Biochemist: The target is the magnesium chelatase subunit ChlD-like protein from Ectothiorhodospira mobilis.

Target sequence: MHRHRHGGGDVLYCLVLDCSASMLRSGRLSLAKGLLAGWLQQIYRQRAQVAVVGFSGREAWVIQAPARAGLANEHWIAPISGGGGTPMGQGLDLADRIMKRFRRRVAHAHIGVWLLTDGRVRRIPPAPVQADFCTIVDFETGRARSGGGLRIARAWDAAHCPADTFEVDAH

Starting minibinder: MSEKKEKLKKLFDYQIKFFVSNAGGNDEKAVEWLAKALEVRGKTEDAKEYAASIIERLKKDPEKTLEELAEALYEALEE

Structural biologist: All structures and binding effects here are computed predictions, not experimental measurements.

Biochemist: What does the first trial, Q15->E + I16->V, do to the binder?

Structural biologist: It is predicted to bind far worse. Originally, binder Q15 hydrogen-bonds to target Y13 and Q46, while binder I16 rests against target W39, W114 and T135. The variant cannot be placed reliably, and neither edit can be blamed alone.

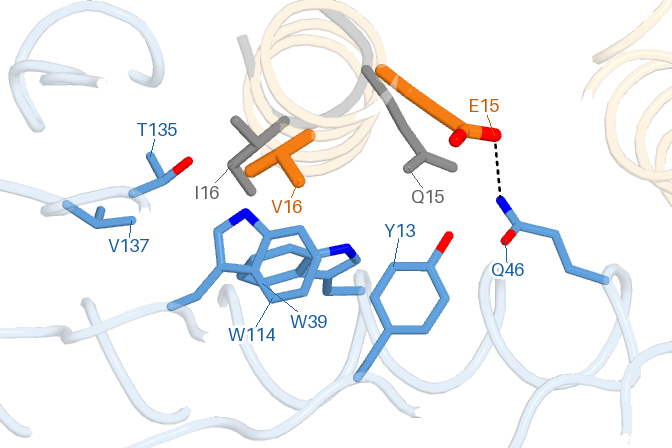
Q15->E + I16->V, with old side chains gray, new ones orange and target residues, including Y13, W39, Q46 and W114, blue. Only one of the repeated predictions is pictured each time, with dashes for its possible hydrogen bonds; the text counts only contacts that most of the models share.

Biochemist: What about N26->D, in a binder loop?

Structural biologist: Predicted binding is improved, and this becomes the parent sequence. N26 grazes target T165, whereas the negatively charged aspartate has no lasting contact. Elsewhere, binder L73 gains contact with target Q46, and binder Y74 with target R47, including a backbone hydrogen bond. The local contacts don't explain the gain.

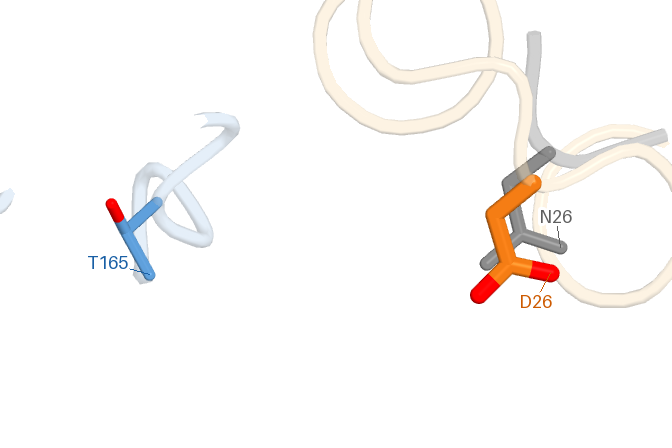
N26->D near target T165.

Biochemist: And I16->V alone?

Structural biologist: That is expected to reduce affinity, so it is dropped. This helix 1 position still meets target W39, W114 and T135 and adds C161, but binder L73 loses its packing and Y74 its hydrogen bond with target Q46. The shorter valine may change how the binder sits.

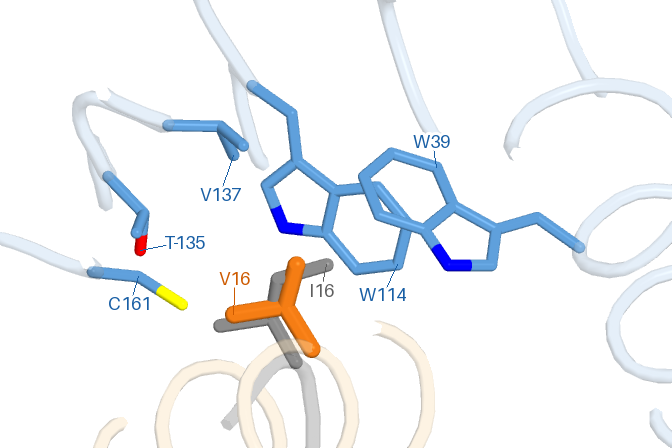
I16->V with target W39, W114, T135 and C161.

Biochemist: How does I16->V + S21->A fare?

Structural biologist: Predicted binding is reduced, and the parent sequence stays. Valine keeps isoleucine's partners, and neither serine nor alanine at 21 steadily touches the target. Binder Y74 loses its hydrogen bonds to the target backbone at Q46 and R47. The valine plausibly accounts for the decline again.

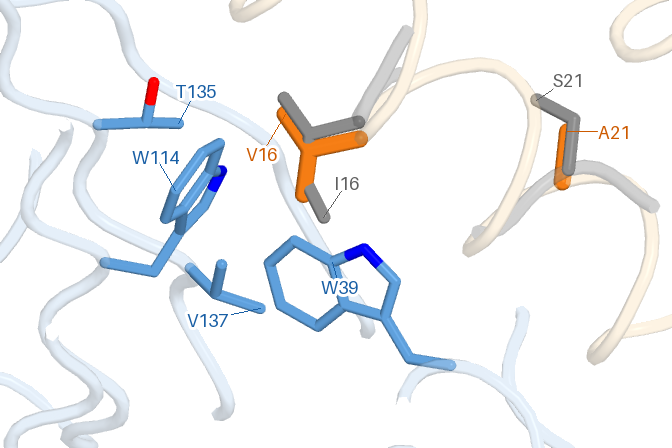
I16->V + S21->A with target W39, W114 and T135.

Biochemist: What happens with K9->F in helix 1?

Structural biologist: The design is predicted to bind much worse and is discarded. Lysine lies against target F133; phenylalanine also reaches V11, Y13, H110, I111, G112 and W114. But the binder shifts, and its F12 loses target V11 and F133. The new ring may compete for the patch F12 already fills.

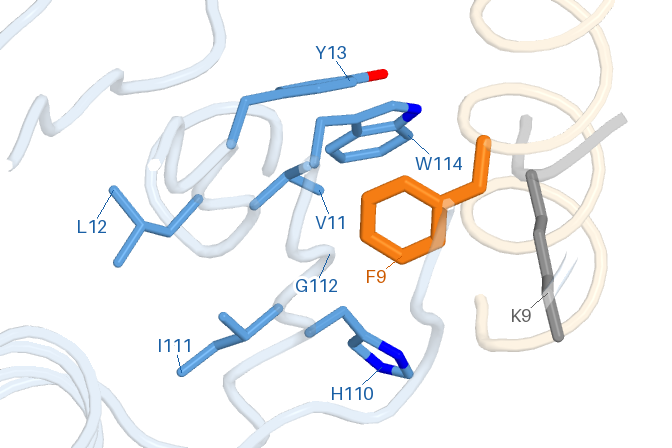
K9->F near target V11, Y13, H110 and W114, with the old binder laid onto the new pose.

Biochemist: And V20->S + E67->R + L77->E?

Structural biologist: These edits are expected to reduce affinity sharply, so none is kept. In the parent sequence, V20 touches target C161 and A163, E67 forms a salt bridge with target R45, and L77 meets target H110. No dependable complex emerges. Lost hydrophobic packing and repulsion between arginines are both plausible causes.

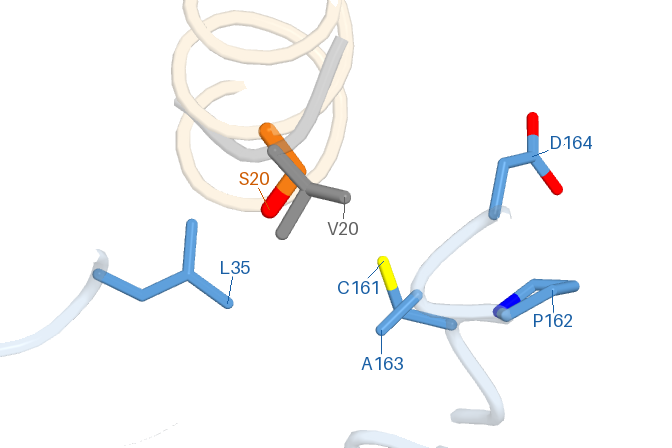
V20->S near target L35, C161 and A163, with the variant laid onto the earlier pose.

Biochemist: What comes of I16->M + F19->G + L66->F?

Structural biologist: Predicted binding is greatly reduced, and the parent sequence stands. Beforehand, I16 sits against target W39, W114 and T135, F19 against target L35, G38 and W39, and L66 against target R45. The variant's placement is uncertain. Glycine removes a side chain and may loosen helix 1, but its effect isn't isolated.

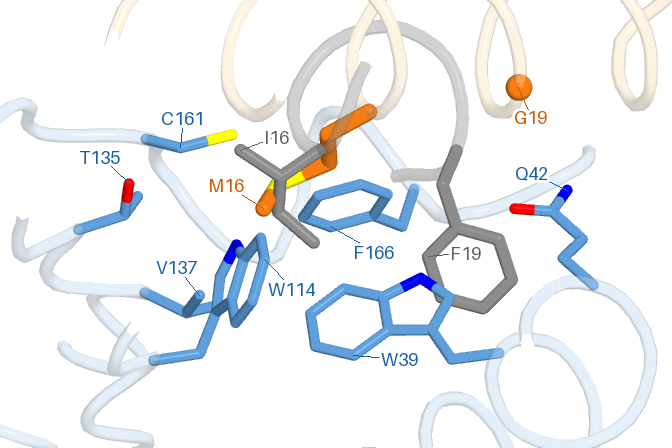
I16->M + F19->G with target W39, Q42 and W114.

Biochemist: How about L8->V + L73->V?

Structural biologist: This variant is predicted to bind far worse and is set aside. The leucines touch target F133 and Q46, respectively. Valine is shorter and less suited to helices, which might matter, but there is no trustworthy pose to show it.

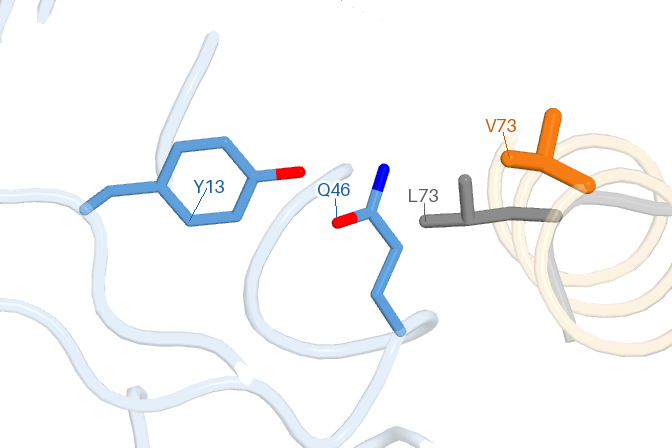
L73->V near target Y13 and Q46, with the variant laid onto the earlier pose.

Biochemist: What does Y74->M + L77->I do in helix 4?

Structural biologist: It is expected to enhance affinity, and both edits enter the parent sequence. Methionine gives up tyrosine's hydrogen bonds to the target backbone but lies against target V11 and Q46. Isoleucine keeps target H110 and adds V11, while the backbone of binder L66 gains a hydrogen bond to target Q42. Hydrophobic packing around V11 may outweigh the losses, which include binder E67's salt bridge.

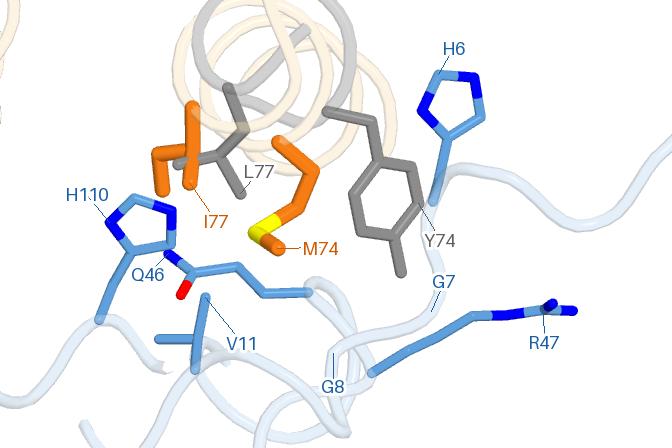
Y74->M + L77->I with target V11, Q46, R47 and H110.

Biochemist: And the reversal, M74->Y?

Structural biologist: Predicted binding is essentially unchanged, so methionine stays. Tyrosine touches target G7 and G8 instead of V11 and Q46. Since either residue serves, the preceding gain probably owes more to binder I77.

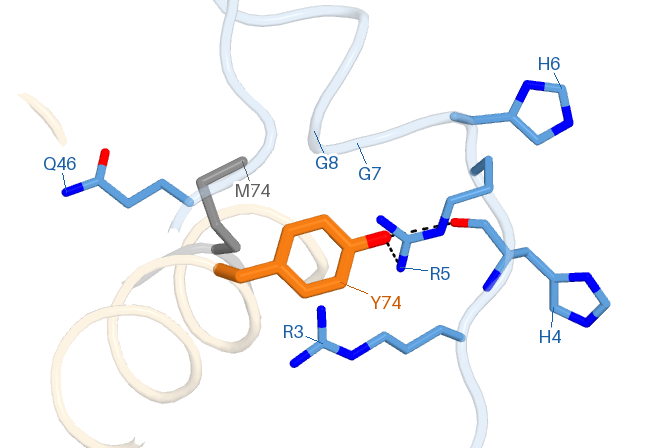
M74->Y with target G7, G8 and Q46.

Biochemist: What about E63->Q + I77->L?

Structural biologist: The pair is expected to reduce affinity greatly and isn't carried forward. Neutral glutamine loses the salt bridge to target R45, and leucine leaves target V11 and H110, only brushing Q46. Either loss could contribute.

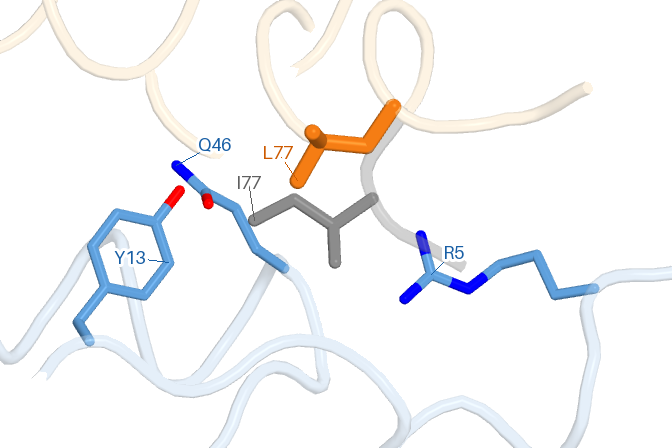
I77->L near target R5, Y13 and Q46, with the old binder laid onto the new pose.

Biochemist: How does the trial of G24->F + E71->A turn out?

Structural biologist: Predicted binding is much reduced, leaving the parent sequence as it is. Glycine skims target T165 and F166, whereas phenylalanine meets L35. Position 71 has no stable contact either way. Binder Q15 loses its hydrogen bond to target Q46, and binder F12 loses target V11, so the added bulk may unsettle helix 1, though the edits aren't separated.

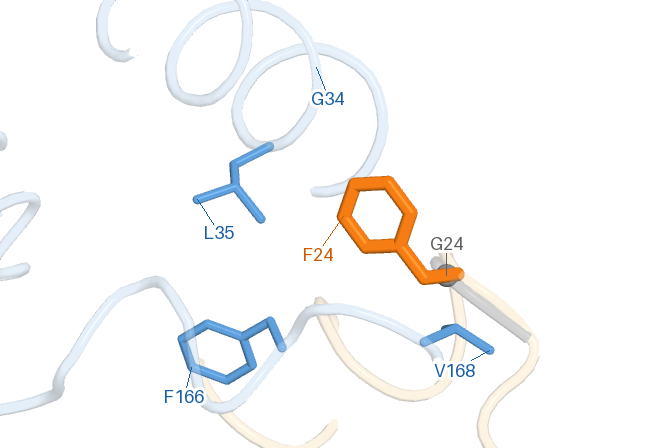
G24->F near target L35 and F166, with the old binder laid onto the new pose.

Biochemist: And Q15->E + F19->Q + N22->K?

Structural biologist: This design is predicted to bind better and becomes the parent sequence. E15 loses glutamine's hydrogen bonds to target Y13 and Q46, Q19 keeps target W39 but loses L35 and G38, and K22, like the asparagine, has no steady partner. Binder I16 trades target T135 for C161. These contacts don't explain the improvement, and no single edit earns the credit. Q15->E also appears in the first trial, so its company evidently matters.

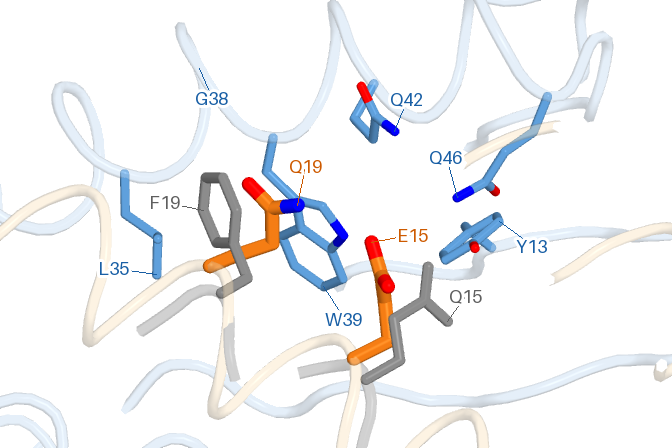
Q15->E + F19->Q with target Y13, W39, Q42 and Q46.

Biochemist: What follows from L69->Y + E71->F + M74->I?

Structural biologist: Predicted binding is strongly reduced, so the edits are dropped. Tyrosine turns a marginal contact with target Q42 into packing, phenylalanine newly grazes target R45 and R47, and isoleucine retains target Q46. However, binder L66 loses target Q42 and R45, including its backbone hydrogen bond. The larger rings may displace helix 4.

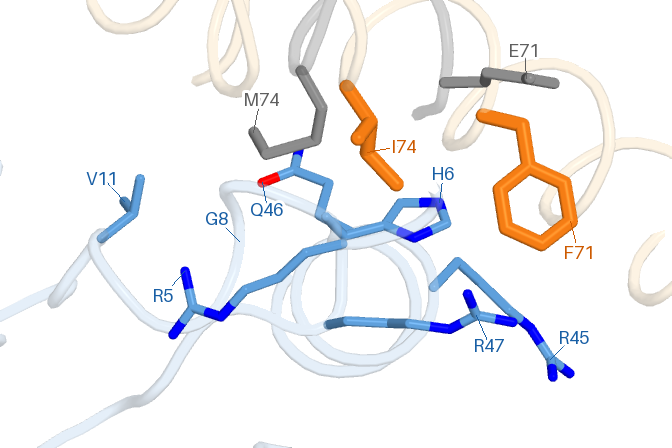
E71->F + M74->I with target R45, Q46 and R47.

Biochemist: And F12->R?

Structural biologist: That edit is expected to reduce affinity severely and isn't kept. Binder F12 nestles among target V11, Y13, W114 and F133. The variant has no convincing placement, probably because this hydrophobic, aromatic patch suits a charged side chain poorly.

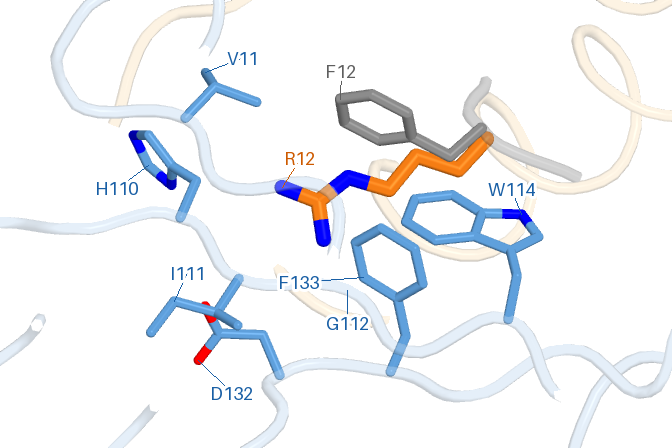
F12->R near target V11, W114 and F133, with the variant laid onto the earlier pose.

Biochemist: Which design is best overall?

Structural biologist: The one carrying Q15->E + F19->Q + N22->K + N26->D + Y74->M + L77->I. It is predicted to bind far better than the starting design, with a confidently modelled interface.

Final sequence: MSEKKEKLKKLFDYEIKFQVSKAGGDDEKAVEWLAKALEVRGKTEDAKEYAASIIERLKKDPEKTLEELAEALMEAIEE

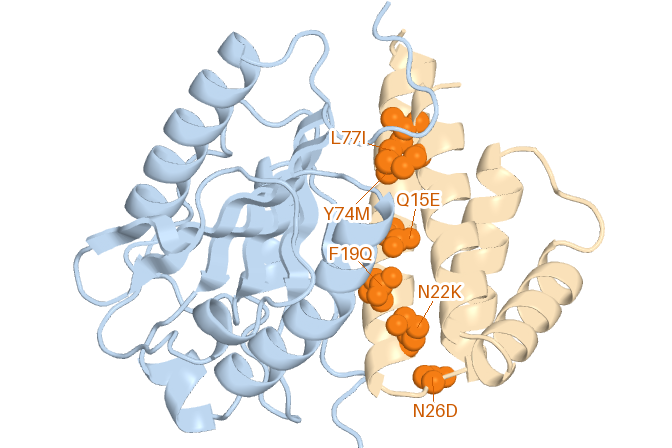
The final complex, with the target pale blue, the binder pale orange and side chains that differ from the start as orange spheres.

Biochemist: So what does this target want from a binder?

Structural biologist: The predictions favor hydrophobic anchors on helices 1 and 4. On helix 1, that means aromatic F12 against target V11, Y13, W114 and F133, isoleucine rather than valine at 16 against target W39 and W114, and nonpolar V20 beside target L35 and C161.

On helix 4, they favor I77 against target V11 and H110, L66 against target Q42 and R45, and probably an acidic residue at 63 to pair with R45. Binder position 74 accepts methionine or tyrosine. Binder D26 is favored, as are E15, Q19 and K22 together, without a clear explanation from contacts.

The predictions argue against arginine at binder position 12 and phenylalanine at 9. Less certainly, because the edits come in groups, they disfavor added rings at 24, 69 and 71, and shorter or more polar replacements at 8, 20, 73 and 77. New contacts seem to be worth little when they dislodge existing anchors.